# Reading an Antibody Interface, One Swap at a Time

Target, a DUF3297 family protein from Roseateles: MTEASNKPALPDHLSIDPRSPHHVAAVFEHDIGILFNGKERVDVEEYCISEGWVKVPAGRTVDRKGRPLLMKLKGKVEAFYK

Starting binder, an antibody Fv with each chain numbered sequentially: VH: QVQLVQSGSELKKPGASVKVSCKASGYNIYSNGMNWVRQAPGQGLEWMGWINPLSGKPTYAQGFTGRFVFSLDTSVSTAYLQISSLKAEDTAVYYCARVFREGFGLSYRHVPMDVWGQGTTVTVSS VL: DIQMTQSPSTLSASVGDRVTITCRASQSISNYLAWYQQKPGKAPKLLIYKASKLQSGVPSRFSGSGSGTEFTLTISSLQPDDFATYYCQQYNSYPRTFGQGTKLEIK

Computed backbone of the complex, before any changes:
């Protein structure tokens, strides 16, 4: 039985980008882990569990606002608090 | 390359306020934790606290929970330290220092402060 | 809070000397210990992290060791550029806390 927690439920779709409509500031008060196809990834910038993808940096390229160019990887996504 | 450039030195009278800026340049600035460190003249380094860029939530060390305010403006990649009701004992150099975090997968806590601003001297005197 | 105590407070040494600075934590910090070098008028510079890992661009004459509560910084052959003040910092737990510093002076 898990202890009651003040942590909000992790959303189905979450982005690290504060300007994204999928950014939820409250969940980022805690450390979040991502499993992609059963293996932890530390470079995830956006995920969607129901659609089964993560977005990660595509090398070192950034756009004009300093945001990394992202690539979408399709697979099984699990999110959890660390 | 990641660089932190702080605003210039300030000479203030007791009771005034000051706002120190710390502009980050580099990639993915909204994932870097921003710490503030104080160094009074001839003294050692004192960790003041930090601000979580993803939540916007500041955390203050004991002794800095009153007149000190950390804030962020991610649209211009800048962190701020505001000190109100300045006292002579606030005379110090104030540093910003980042903690790097790549994406979701790492904690800010267990990462060293690897890039520092050049420091901002705040002098409070009559 | 975890208190960090450095020794010595001041160390006089000559170019070519091997020097050792110690840092003790009031409770275990595992290996979450960093060493910083600071020269007058300059920001601190990260030298060592995770007790023993050398930061990129730092000369190999610097080394760190220790775990738990006792840590050392060693400079194997002191160079003119190494005269500075050195600080340890624990980052195992908030608040992050610095040692009081060790001033390394030319003899």
């Amino acid at each position: 039985m898990t202890e009651a927690s003040n942590k909000p439920a992790l959303p189905d779709h979450l982005s690290i980008d504060p300007r994204s409509p999928h950014h939820v500031a409250a969940v980022f008060e805690h450390d979040i882990g991502i499993l992609f196809n059963g293996k932890e990834r530390v470079d995830v910038e956006e995920y969607c569990i129901s659609e089964g993808w993560v977005k990660v940096p595509a090398g070192r390229t950034v756009d004009r606002k300093g945001r990394p160019l992202l690539m979408k990887l399709k697979g099984k996504v699990e999110a959890f608090y660390k | 390359q990641v660089q932190l450039v702080q605003s210039g030195s300030e000479l203030k009278k007791p009771g005034a306020s000051v706002k120190v800026s710390c502009k980050a340049s580099g990639y993915n600035i909204y994932s870097n934790g921003m710490n503030w460190v104080r160094q009074a003249p001839g003294q050692g380094l004192e960790w003041m606290g930090w601000i979580n860029p993803l939540s916007g939530k500041p955390t203050y060390a004991q002794g800095f929970t009153g007149r000190f305010v950390f804030s962020l403006d991610t649209s211009v990649s800048t962190a701020y330290l505001q000190i109100s009701s300045l006292k002579a004992e606030d005379t110090a150099v104030y540093y910003c220092a980042r903690v790097f975090r790549e994406g979701f997968g790492l904690s800010y806590r267990h990462v060293p402060m690897d890039v520092w601003g050049q420091g901002t001297t705040v002098t409070v005197s009559s | 809070d975890i208190q960090m105590t450095q020794s010595p407070s001041t160390l006089s040494a000559s170019v070519g000397d091997r020097v050792t600075i110690t840092c003790r934590a009031s409770q275990s910090i595992s290996n979450y210990l960093a060493w910083y070098q600071q020269k007058p008028g300059k920001a601190p510079k990260l030298l060592i992290y995770k007790a023993s890992k050398l930061q990129s661009g730092v000369p190999s004459r610097f080394s760190g060791s220790g775990s738990g509560t006792e840590f050392t910084l060693t400079i194997s052959s002191l160079q003119p550029d190494d005269f500075a003040t050195y600080y340890c910092q624990q980052y195992n737990s908030y608040p992050r806390t610095f040692g009081q510093g060790t001033k390394l002076e030319i003899k």

Every structure and every outcome described here was computed, not measured in a laboratory.

## 1. Heavy G103→E, F104→L and Y108→D

The first design changes three residues of the heavy chain's third loop, CDR-H3. How does it compare with the starting binder, our first reference?

Prediction: it is inferior by the score, and the reference stays. Heavy F104 had packed on the target's L14, F28, I32, I34, V44, E45 and Y47. L104 keeps F28, I32 and I34 and adds I16, but loses the rest. E103 gains a salt bridge with the target's K82, though it sits near the like-charged D31, and D108 finds no steady partner. Leucine's smaller, non-aromatic side chain may fill the pocket less well, but three swaps came together and none can be blamed alone.

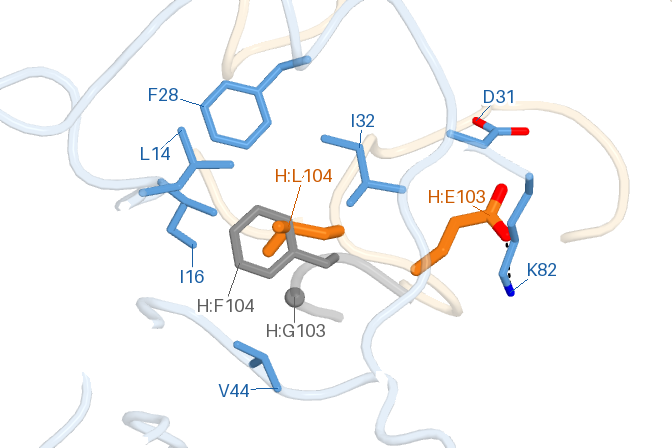
Close-up of heavy G103→E and F104→L, with old side chains gray, new ones orange and target residues blue, among them I16, F28, D31 and K82. Here and below, any dashes link polar atoms that lie close in one sampled model; a bond that most other predictions lack is treated as absent in the text.

## 2. Heavy Y108→K

Still in CDR-H3, what happens if the aromatic Y108 becomes a positively charged lysine?

Prediction: this design is disfavored by the calculation, so the swap is dropped. Y108 had only brushed the target's D31. K108 packs on D31 but also lies close to K82, another positive charge, and that repulsion may offset the gain. The pose shifts too: heavy R101 picks up a salt bridge with the target's E45, while heavy G105 loses its backbone hydrogen bond with V42.

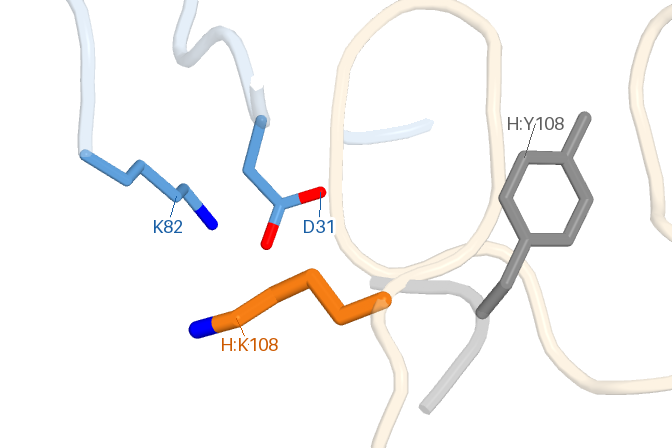
Close-up of heavy Y108→K beside the target's D31 and K82.

## 3. Heavy Y30→V, N52→E and F104→P

Now one swap falls in each heavy-chain loop: Y30 in CDR-H1, N52 in CDR-H2 and F104 in CDR-H3. Does the interface tolerate all three?

Prediction: the design is far inferior by the score, and the reference is kept. In the reference, Y30 packs on the target's I16, D17, P18 and R67, N52's side chain hydrogen-bonds to the backbone of F28, and F104 fills its largely hydrophobic pocket. The variant has no reliable modelled placement, so its new contacts can't be read. Proline lacks phenylalanine's aromatic bulk, which may be part of the problem, but the swaps can't be separated.

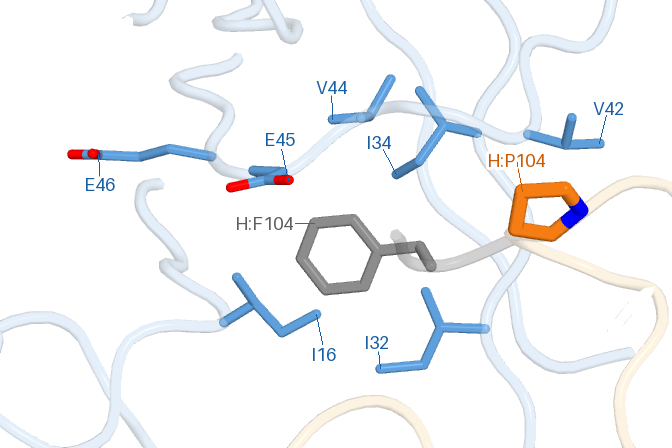
Close-up of heavy F104→P, the variant laid onto the earlier design's pose, near the target's I32, I34, V44 and E45.

## 4. Heavy E102→K

What if E102, in CDR-H3, has its charge reversed?

Prediction: the design is superior by the score, and K102 is carried into the new reference. E102 had packed on the target's D43, placing two acidic residues side by side. K102 packs on P57 instead. Removing a negative charge from an acidic neighbor is a plausible reason, and because this swap was made alone, the gain belongs to it.

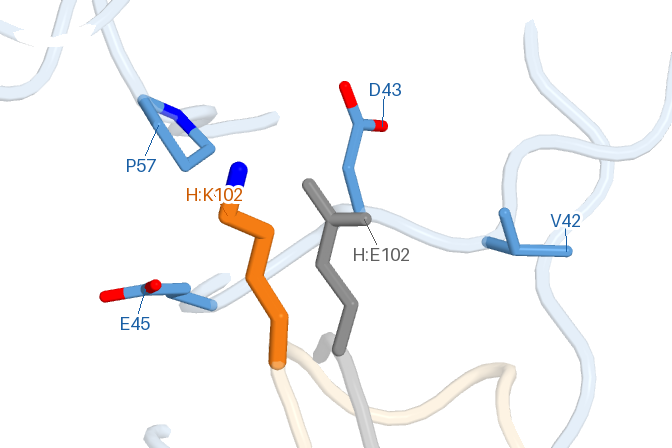
Close-up of heavy E102→K with the target's V42, D43, E45 and P57.

## 5. Heavy G103→D

Next door in CDR-H3, G103 has no side chain. What does an aspartate do there?

Prediction: the design is strongly disfavored by the calculation, and glycine stays. G103 had lain lightly against the target's I16, V42, D43, V44 and E45; D103 just grazes V42. Two neighbors also let go: heavy K102 no longer packs on P57, nor heavy L106 on V42. The likely trouble is a negative charge that finds no opposite charge to pair with.

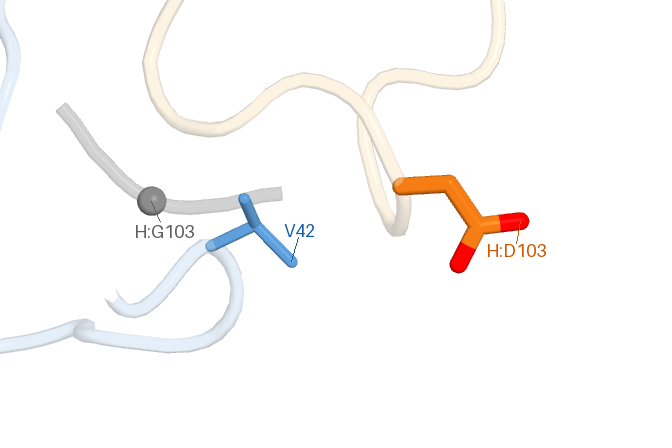
Close-up of heavy G103→D, the old binder laid onto the new pose, near the target's V42.

## 6. Heavy G103→D, L106→P and Y108→K

Here the same aspartate arrives with two companions in CDR-H3, a proline at 106 and a lysine at 108. Does the company matter?

Prediction: this design is favored by the calculation, and all three swaps join the reference. The pose shifts, and D103 now forms a salt bridge with the target's K82, an opposite charge that may help outweigh nearby D31. Heavy R101 gains a salt bridge with E45 and a side-chain hydrogen bond to the backbone of V44, while heavy F104 gains a backbone hydrogen bond with I32. There are costs: P106 gives up L106's packing on V42, and heavy S55 and K57 leave E29. K108 touches E29, H30 and D31 only lightly. The credit belongs to the group.

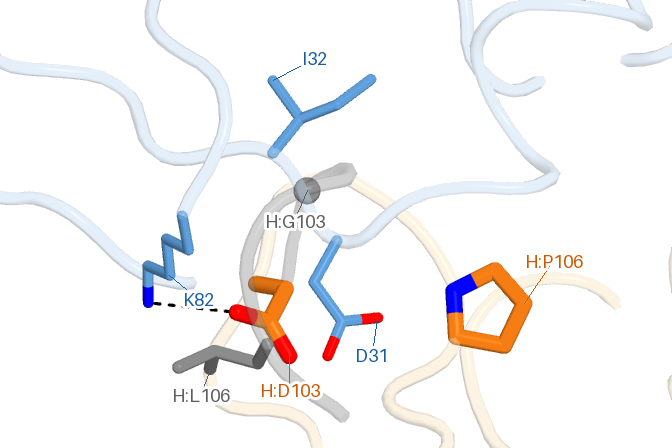
Close-up of heavy G103→D and L106→P, the old binder laid onto the new pose, with the target's D31, I32 and K82.

## 7. Heavy N28→Y, Y30→R and K102→E

Two swaps fall in CDR-H1, and one returns position 102 to glutamate. Which way does the balance tip?

Prediction: far inferior by the score; nothing is carried forward. Y28 does gain packing on the target's V62, G66, R67 and P68, where N28 had made only light contact. R30, however, packs on P18 alone, without the I16 and D17 contacts of Y30, perhaps because a charged, non-aromatic side chain suits that patch less. E102 keeps the backbone hydrogen bond to K82 that K102 made. The contacts don't show which swap costs most.

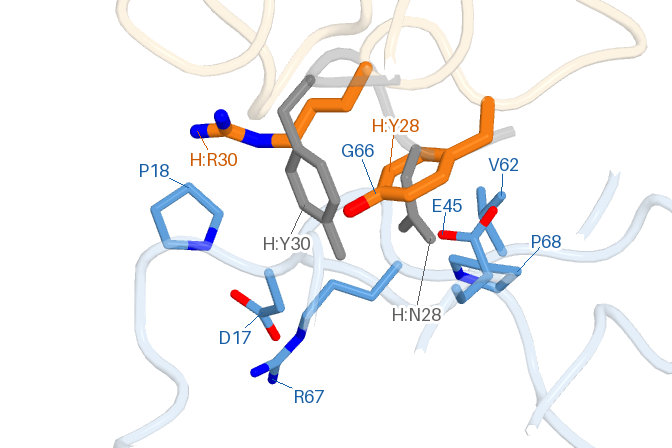
Close-up of heavy N28→Y and Y30→R with the target's D17, P18, V62, R67 and P68.

## 8. Heavy D103→G

Position 103 goes back to glycine while the other accepted swaps remain. What was the aspartate contributing?

Prediction: the design is inferior by the score, so D103 stays. Glycine has no charge to offer K82, and the salt bridge disappears. The pose shifts, and heavy R101 loses both its salt bridge with the target's E45 and its hydrogen bond to the backbone of V44. Packing by heavy S55 and K57 on E29 returns without making up the difference.

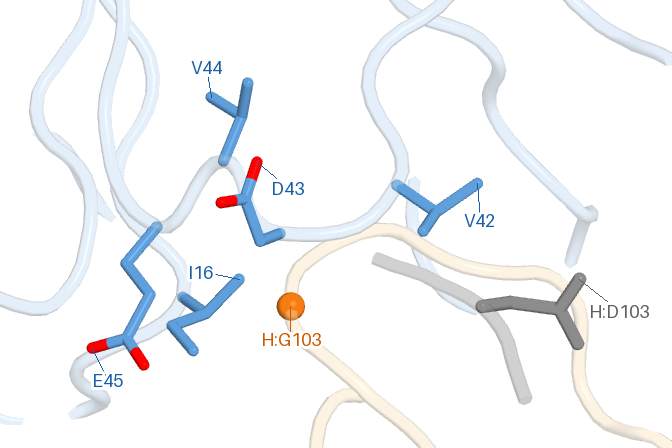
Close-up of heavy D103→G, the old binder laid onto the new pose, near the target's I16, V42, D43, V44 and E45.

## 9. Heavy Y30→S, F104→E and R109→Q

One swap in CDR-H1 and two in CDR-H3 make every new side chain polar or charged. Can this site accept them?

Prediction: the calculation strongly disfavors the design, and the reference holds. Before the swaps, Y30 packs on the target's I16, D17 and P18, R109 merely skims D31, and F104 is surrounded by residues including L14, F28, I32, I34 and V44. No trustworthy pose emerges for the variant. A charged glutamate is a poor match for such greasy surroundings, a likely but unisolated cause.

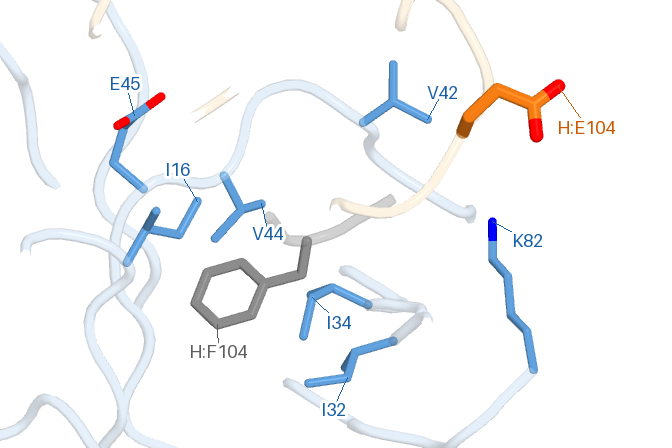
Close-up of heavy F104→E, the variant laid onto the earlier design's pose, with the target's I32, I34, V44 and K82.

## 10. Heavy L54→Y, R101→Y and F104→W

This time all the new residues are aromatic, one in CDR-H2 and two in CDR-H3. Is more aromatic surface better?

Prediction: far inferior by the score, with no swap kept. L54 had packed on the target's I16, P18, H23 and F28, and R101 had held E45 through a salt bridge. The model gives the variant no dependable placement. Tryptophan keeps the aromatic character at 104 but is larger than phenylalanine, so it may not fit; the other two swaps could be equally at fault.

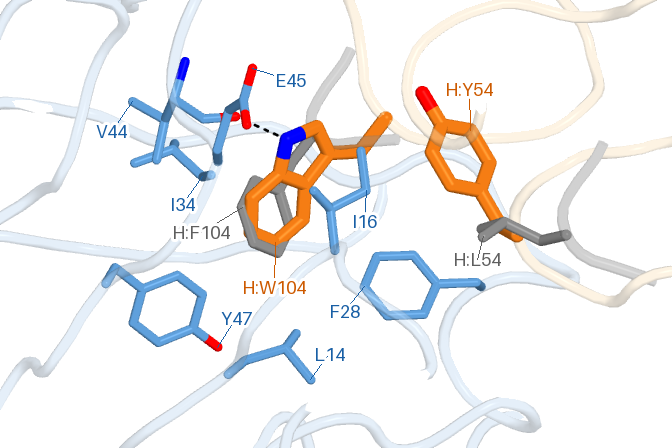
Close-up of heavy L54→Y and F104→W with the target's I16, F28, I34, V44 and Y47.

## 11. Heavy R101→Y

One of those swaps now stands by itself in CDR-H3. How much rests on R101?

Prediction: a great deal, since the design is strongly disfavored by the calculation, and R101 is retained. The arginine's salt bridge with the target's E45 and its hydrogen bond to the backbone of V44 both vanish, and Y101 makes no steady contact. Tyrosine carries no positive charge to answer E45, the simplest explanation. Heavy D103 also stops packing on D31 and K82, while regained packing by heavy S55 and K57 doesn't compensate.

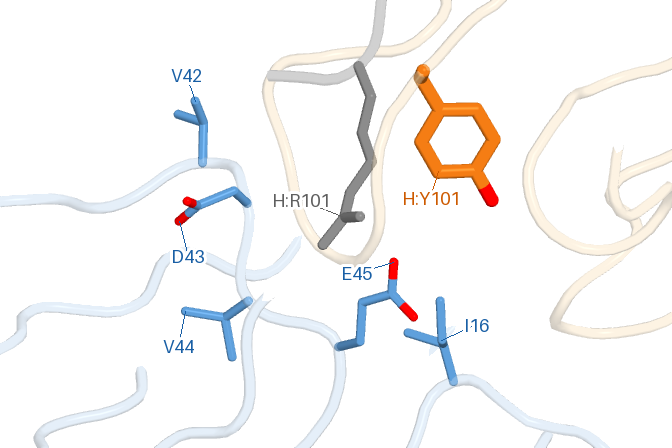
Close-up of heavy R101→Y near the target's I16, V42, D43, V44 and E45.

## 12. Heavy N28→D, L54→F and S107→V

Each heavy-chain loop receives one modest-looking swap. Do small changes mean small effects?

Prediction: no, this design is far inferior by the score, and the reference is unchanged. N28 had lightly touched the target's E45, R67 and P68, L54 had packed on I16, P18, H23 and F28, and S107 had grazed D31. With no credible pose for the variant, the replacements can't be judged contact by contact. An aspartate at 28 would bring negative charge toward E45, one possible cause among three swaps.

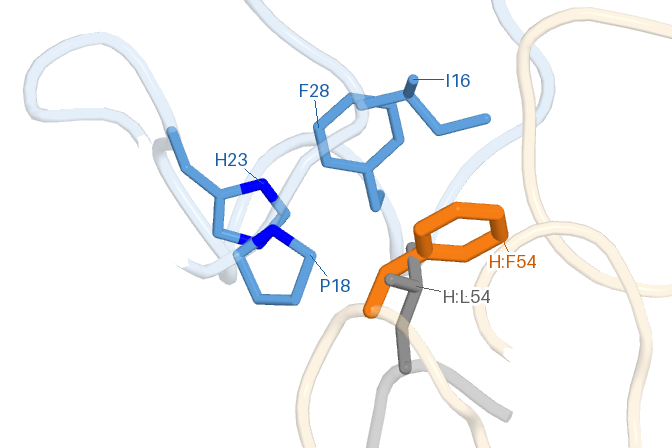
Close-up of heavy L54→F with the target's I16, P18, H23 and F28.

## 13. Heavy V111→G

V111 lies in CDR-H3 but has no steady contact with the target. Can a swap there matter?

Prediction: yes, the design is superior by the score, and G111 enters the reference. G111 touches nothing steadily either. The changes appear elsewhere: heavy N28 packs on the target's P68, heavy S31 hydrogen-bonds to E45, and the backbone of heavy T74, in the framework, hydrogen-bonds to R67. The swap was made alone, so the gain is its own, but the contacts don't reveal how it works.

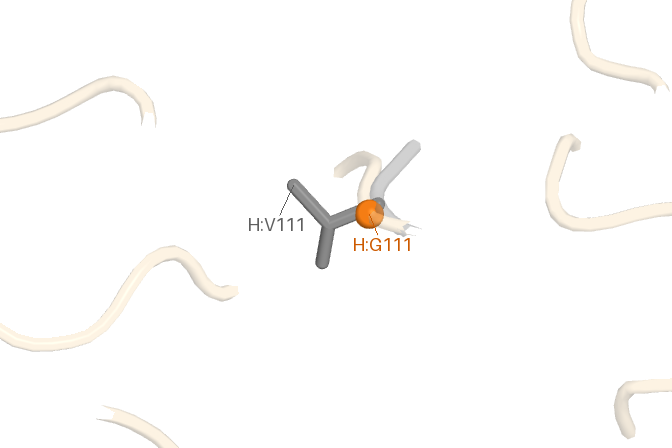
Close-up of heavy V111→G, where no target residue is close enough to be drawn.

## 14. Heavy G26→E

In CDR-H1, G26 meets the target through its backbone. What does adding a side chain do?

Prediction: the design is strongly disfavored by the calculation, and glycine remains. G26 shares a backbone-to-backbone hydrogen bond with the target's G66. The glutamate variant can't be placed with confidence, so the fate of that bond is unknown. Extra bulk where two glycines meet is a reasonable suspect.

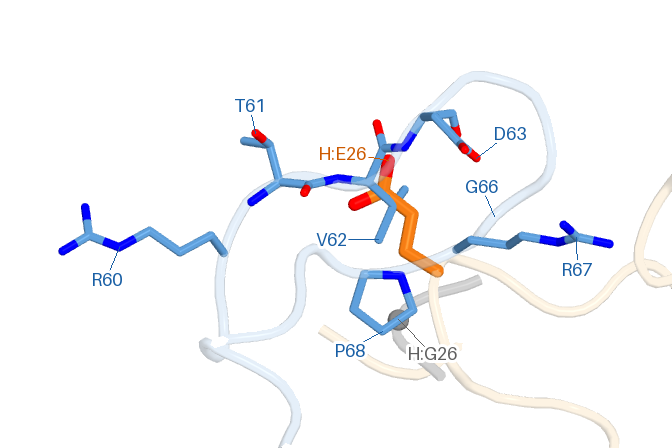
Close-up of heavy G26→E, the variant laid onto the earlier design's pose, near the target's V62, G66, R67 and P68.

## 15. Heavy R101→W, F104→L and R109→K

Three CDR-H3 positions change together, with a new residue at 101 and leucine again at 104. Does the loop hold?

Prediction: it comes out far inferior by the score, and the swaps are discarded. At stake were R101's salt bridge with the target's E45, F104's broad packing and R109's slight contact with D31 and K82. The model offers no firm pose to show what replaced them. Tryptophan, like tyrosine, lacks the positive charge to pair with E45, though the loss can't be assigned to one swap.

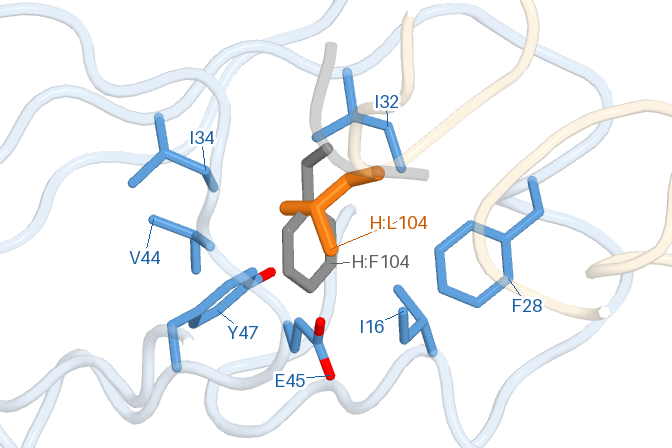
Close-up of heavy F104→L with the target's F28, I32, I34, V44 and Y47.

## 16. Heavy G26→S, F104→T and K108→Y

Serine enters CDR-H1, while threonine and tyrosine enter CDR-H3. Are these gentler replacements acceptable?

Prediction: the design is heavily disfavored by the calculation, and the reference survives. K108 by now does real work: its side chain hydrogen-bonds to the backbone of the target's F28 and packs on E29, while its own backbone hydrogen-bonds to D31. The variant's placement is too uncertain to compare. Threonine is smaller and more polar than phenylalanine, which may leave the pocket poorly filled, but the three effects remain tangled.

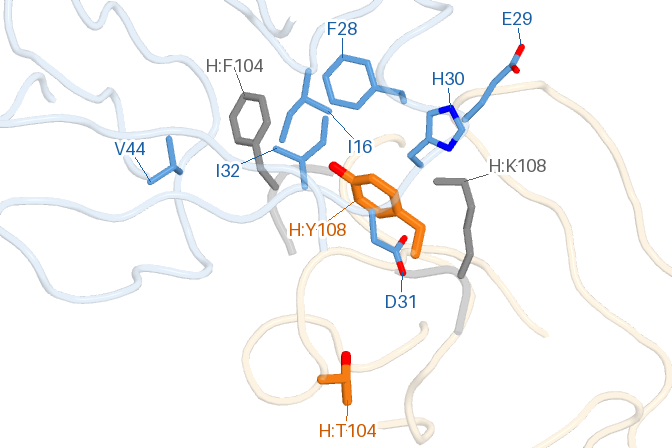
Close-up of heavy F104→T and K108→Y, the variant laid onto the earlier design's pose, with the target's F28, E29, D31 and I32.

## 17. Heavy D103→G

The aspartate-to-glycine swap returns, now in a reference that carries G111. Is the effect the same as before?

Prediction: the direction is the same but the size is greater, with the design far inferior by the score. D103 is kept. Its salt bridge with the target's K82 is lost, as glycine has no charge to form one. The pose shifts, and contacts in CDR-H1 go as well: heavy G26 with G66, and heavy N28 and S31 with E45. New contacts from heavy N52, L54 and S55 don't make up for them.

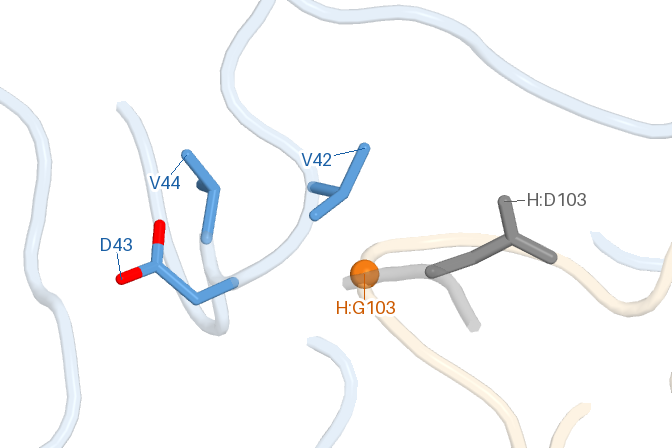
Close-up of heavy D103→G, the old binder laid onto the new pose, near the target's V42, D43 and V44.

## 18. Heavy Y30→H, K108→H and R109→W

Histidine enters CDR-H1 and CDR-H3, and tryptophan takes position 109. Can they stand in for the originals?

Prediction: no, the calculation strongly disfavors the design, and none of its swaps is adopted. Y30 had packed on the target's I16, D17 and P18, K108 had engaged F28, E29 and D31, and R109 had barely met D31 and K82. No secure pose is available for the variant. Histidine usually carries less positive charge than lysine, which may weaken the match to acidic E29, but the swaps were not tested apart.

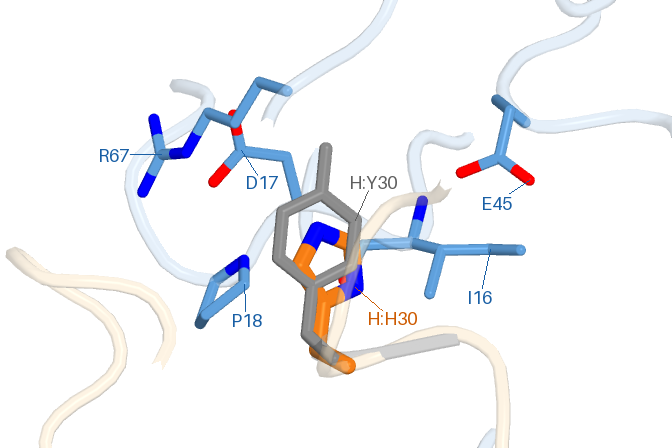
Close-up of heavy Y30→H, the variant laid onto the earlier design's pose, with the target's I16, D17, P18 and R67.

## The best design

The best is design 13, which carries heavy E102→K, G103→D, L106→P, Y108→K and V111→G. It is far superior to the starting binder by the score, and its modelled interface is confident.

Final binder: VH: QVQLVQSGSELKKPGASVKVSCKASGYNIYSNGMNWVRQAPGQGLEWMGWINPLSGKPTYAQGFTGRFVFSLDTSVSTAYLQISSLKAEDTAVYYCARVFRKDFGPSKRHGPMDVWGQGTTVTVSS VL: DIQMTQSPSTLSASVGDRVTITCRASQSISNYLAWYQQKPGKAPKLLIYKASKLQSGVPSRFSGSGSGTEFTLTISSLQPDDFATYYCQQYNSYPRTFGQGTKLEIK

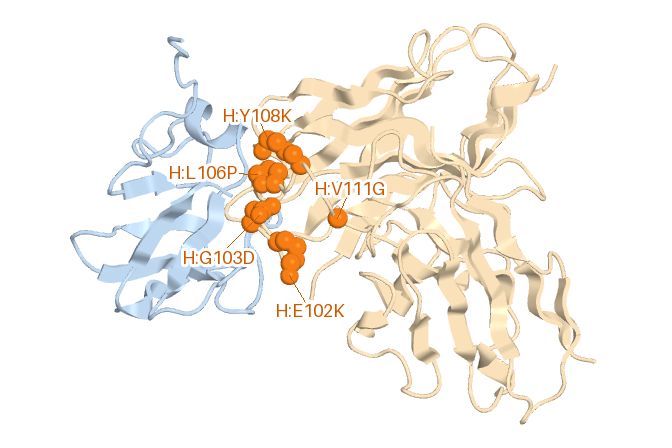
The whole final complex, with the target pale blue, the binder pale orange, and the side chains that differ from the start shown as orange spheres.

## What this target wants from a binder

The predictions favor a heavy chain that fills one hydrophobic pocket and matches the charges around it. At 104, phenylalanine suits the pocket formed by the target's L14, F28, I32, I34, V44 and neighbors. Leucine, proline, glutamate, tryptophan and threonine all appeared in losing designs, though always beside other swaps.

Position 101 favors a positive charge facing E45; the tyrosine swap, made alone, supports this most clearly. Position 103 favors aspartate paired with K82, but only in the right setting: it lost when introduced alone, then proved costly to remove, twice. Position 102 favors lysine over glutamate near D43. Lysine at 108 lost by itself early on, yet belongs to the best design, so its value appears to depend on context.

In CDR-H1, the predictions favor glycine at 26, where glutamate alone was costly, and tyrosine at 30, where four replacements lost in mixed company. Leucine at 54 in CDR-H2 has similar, equally entangled support. Proline at 106 is known only as part of a winning group, and glycine at 111 helps for reasons the contacts don't show.

What to avoid, on this evidence, is a charge without a partner, a polar or poorly fitting side chain in the 104 pocket, and bulk at heavy G26. Above all, a swap is best judged in the loop that surrounds it.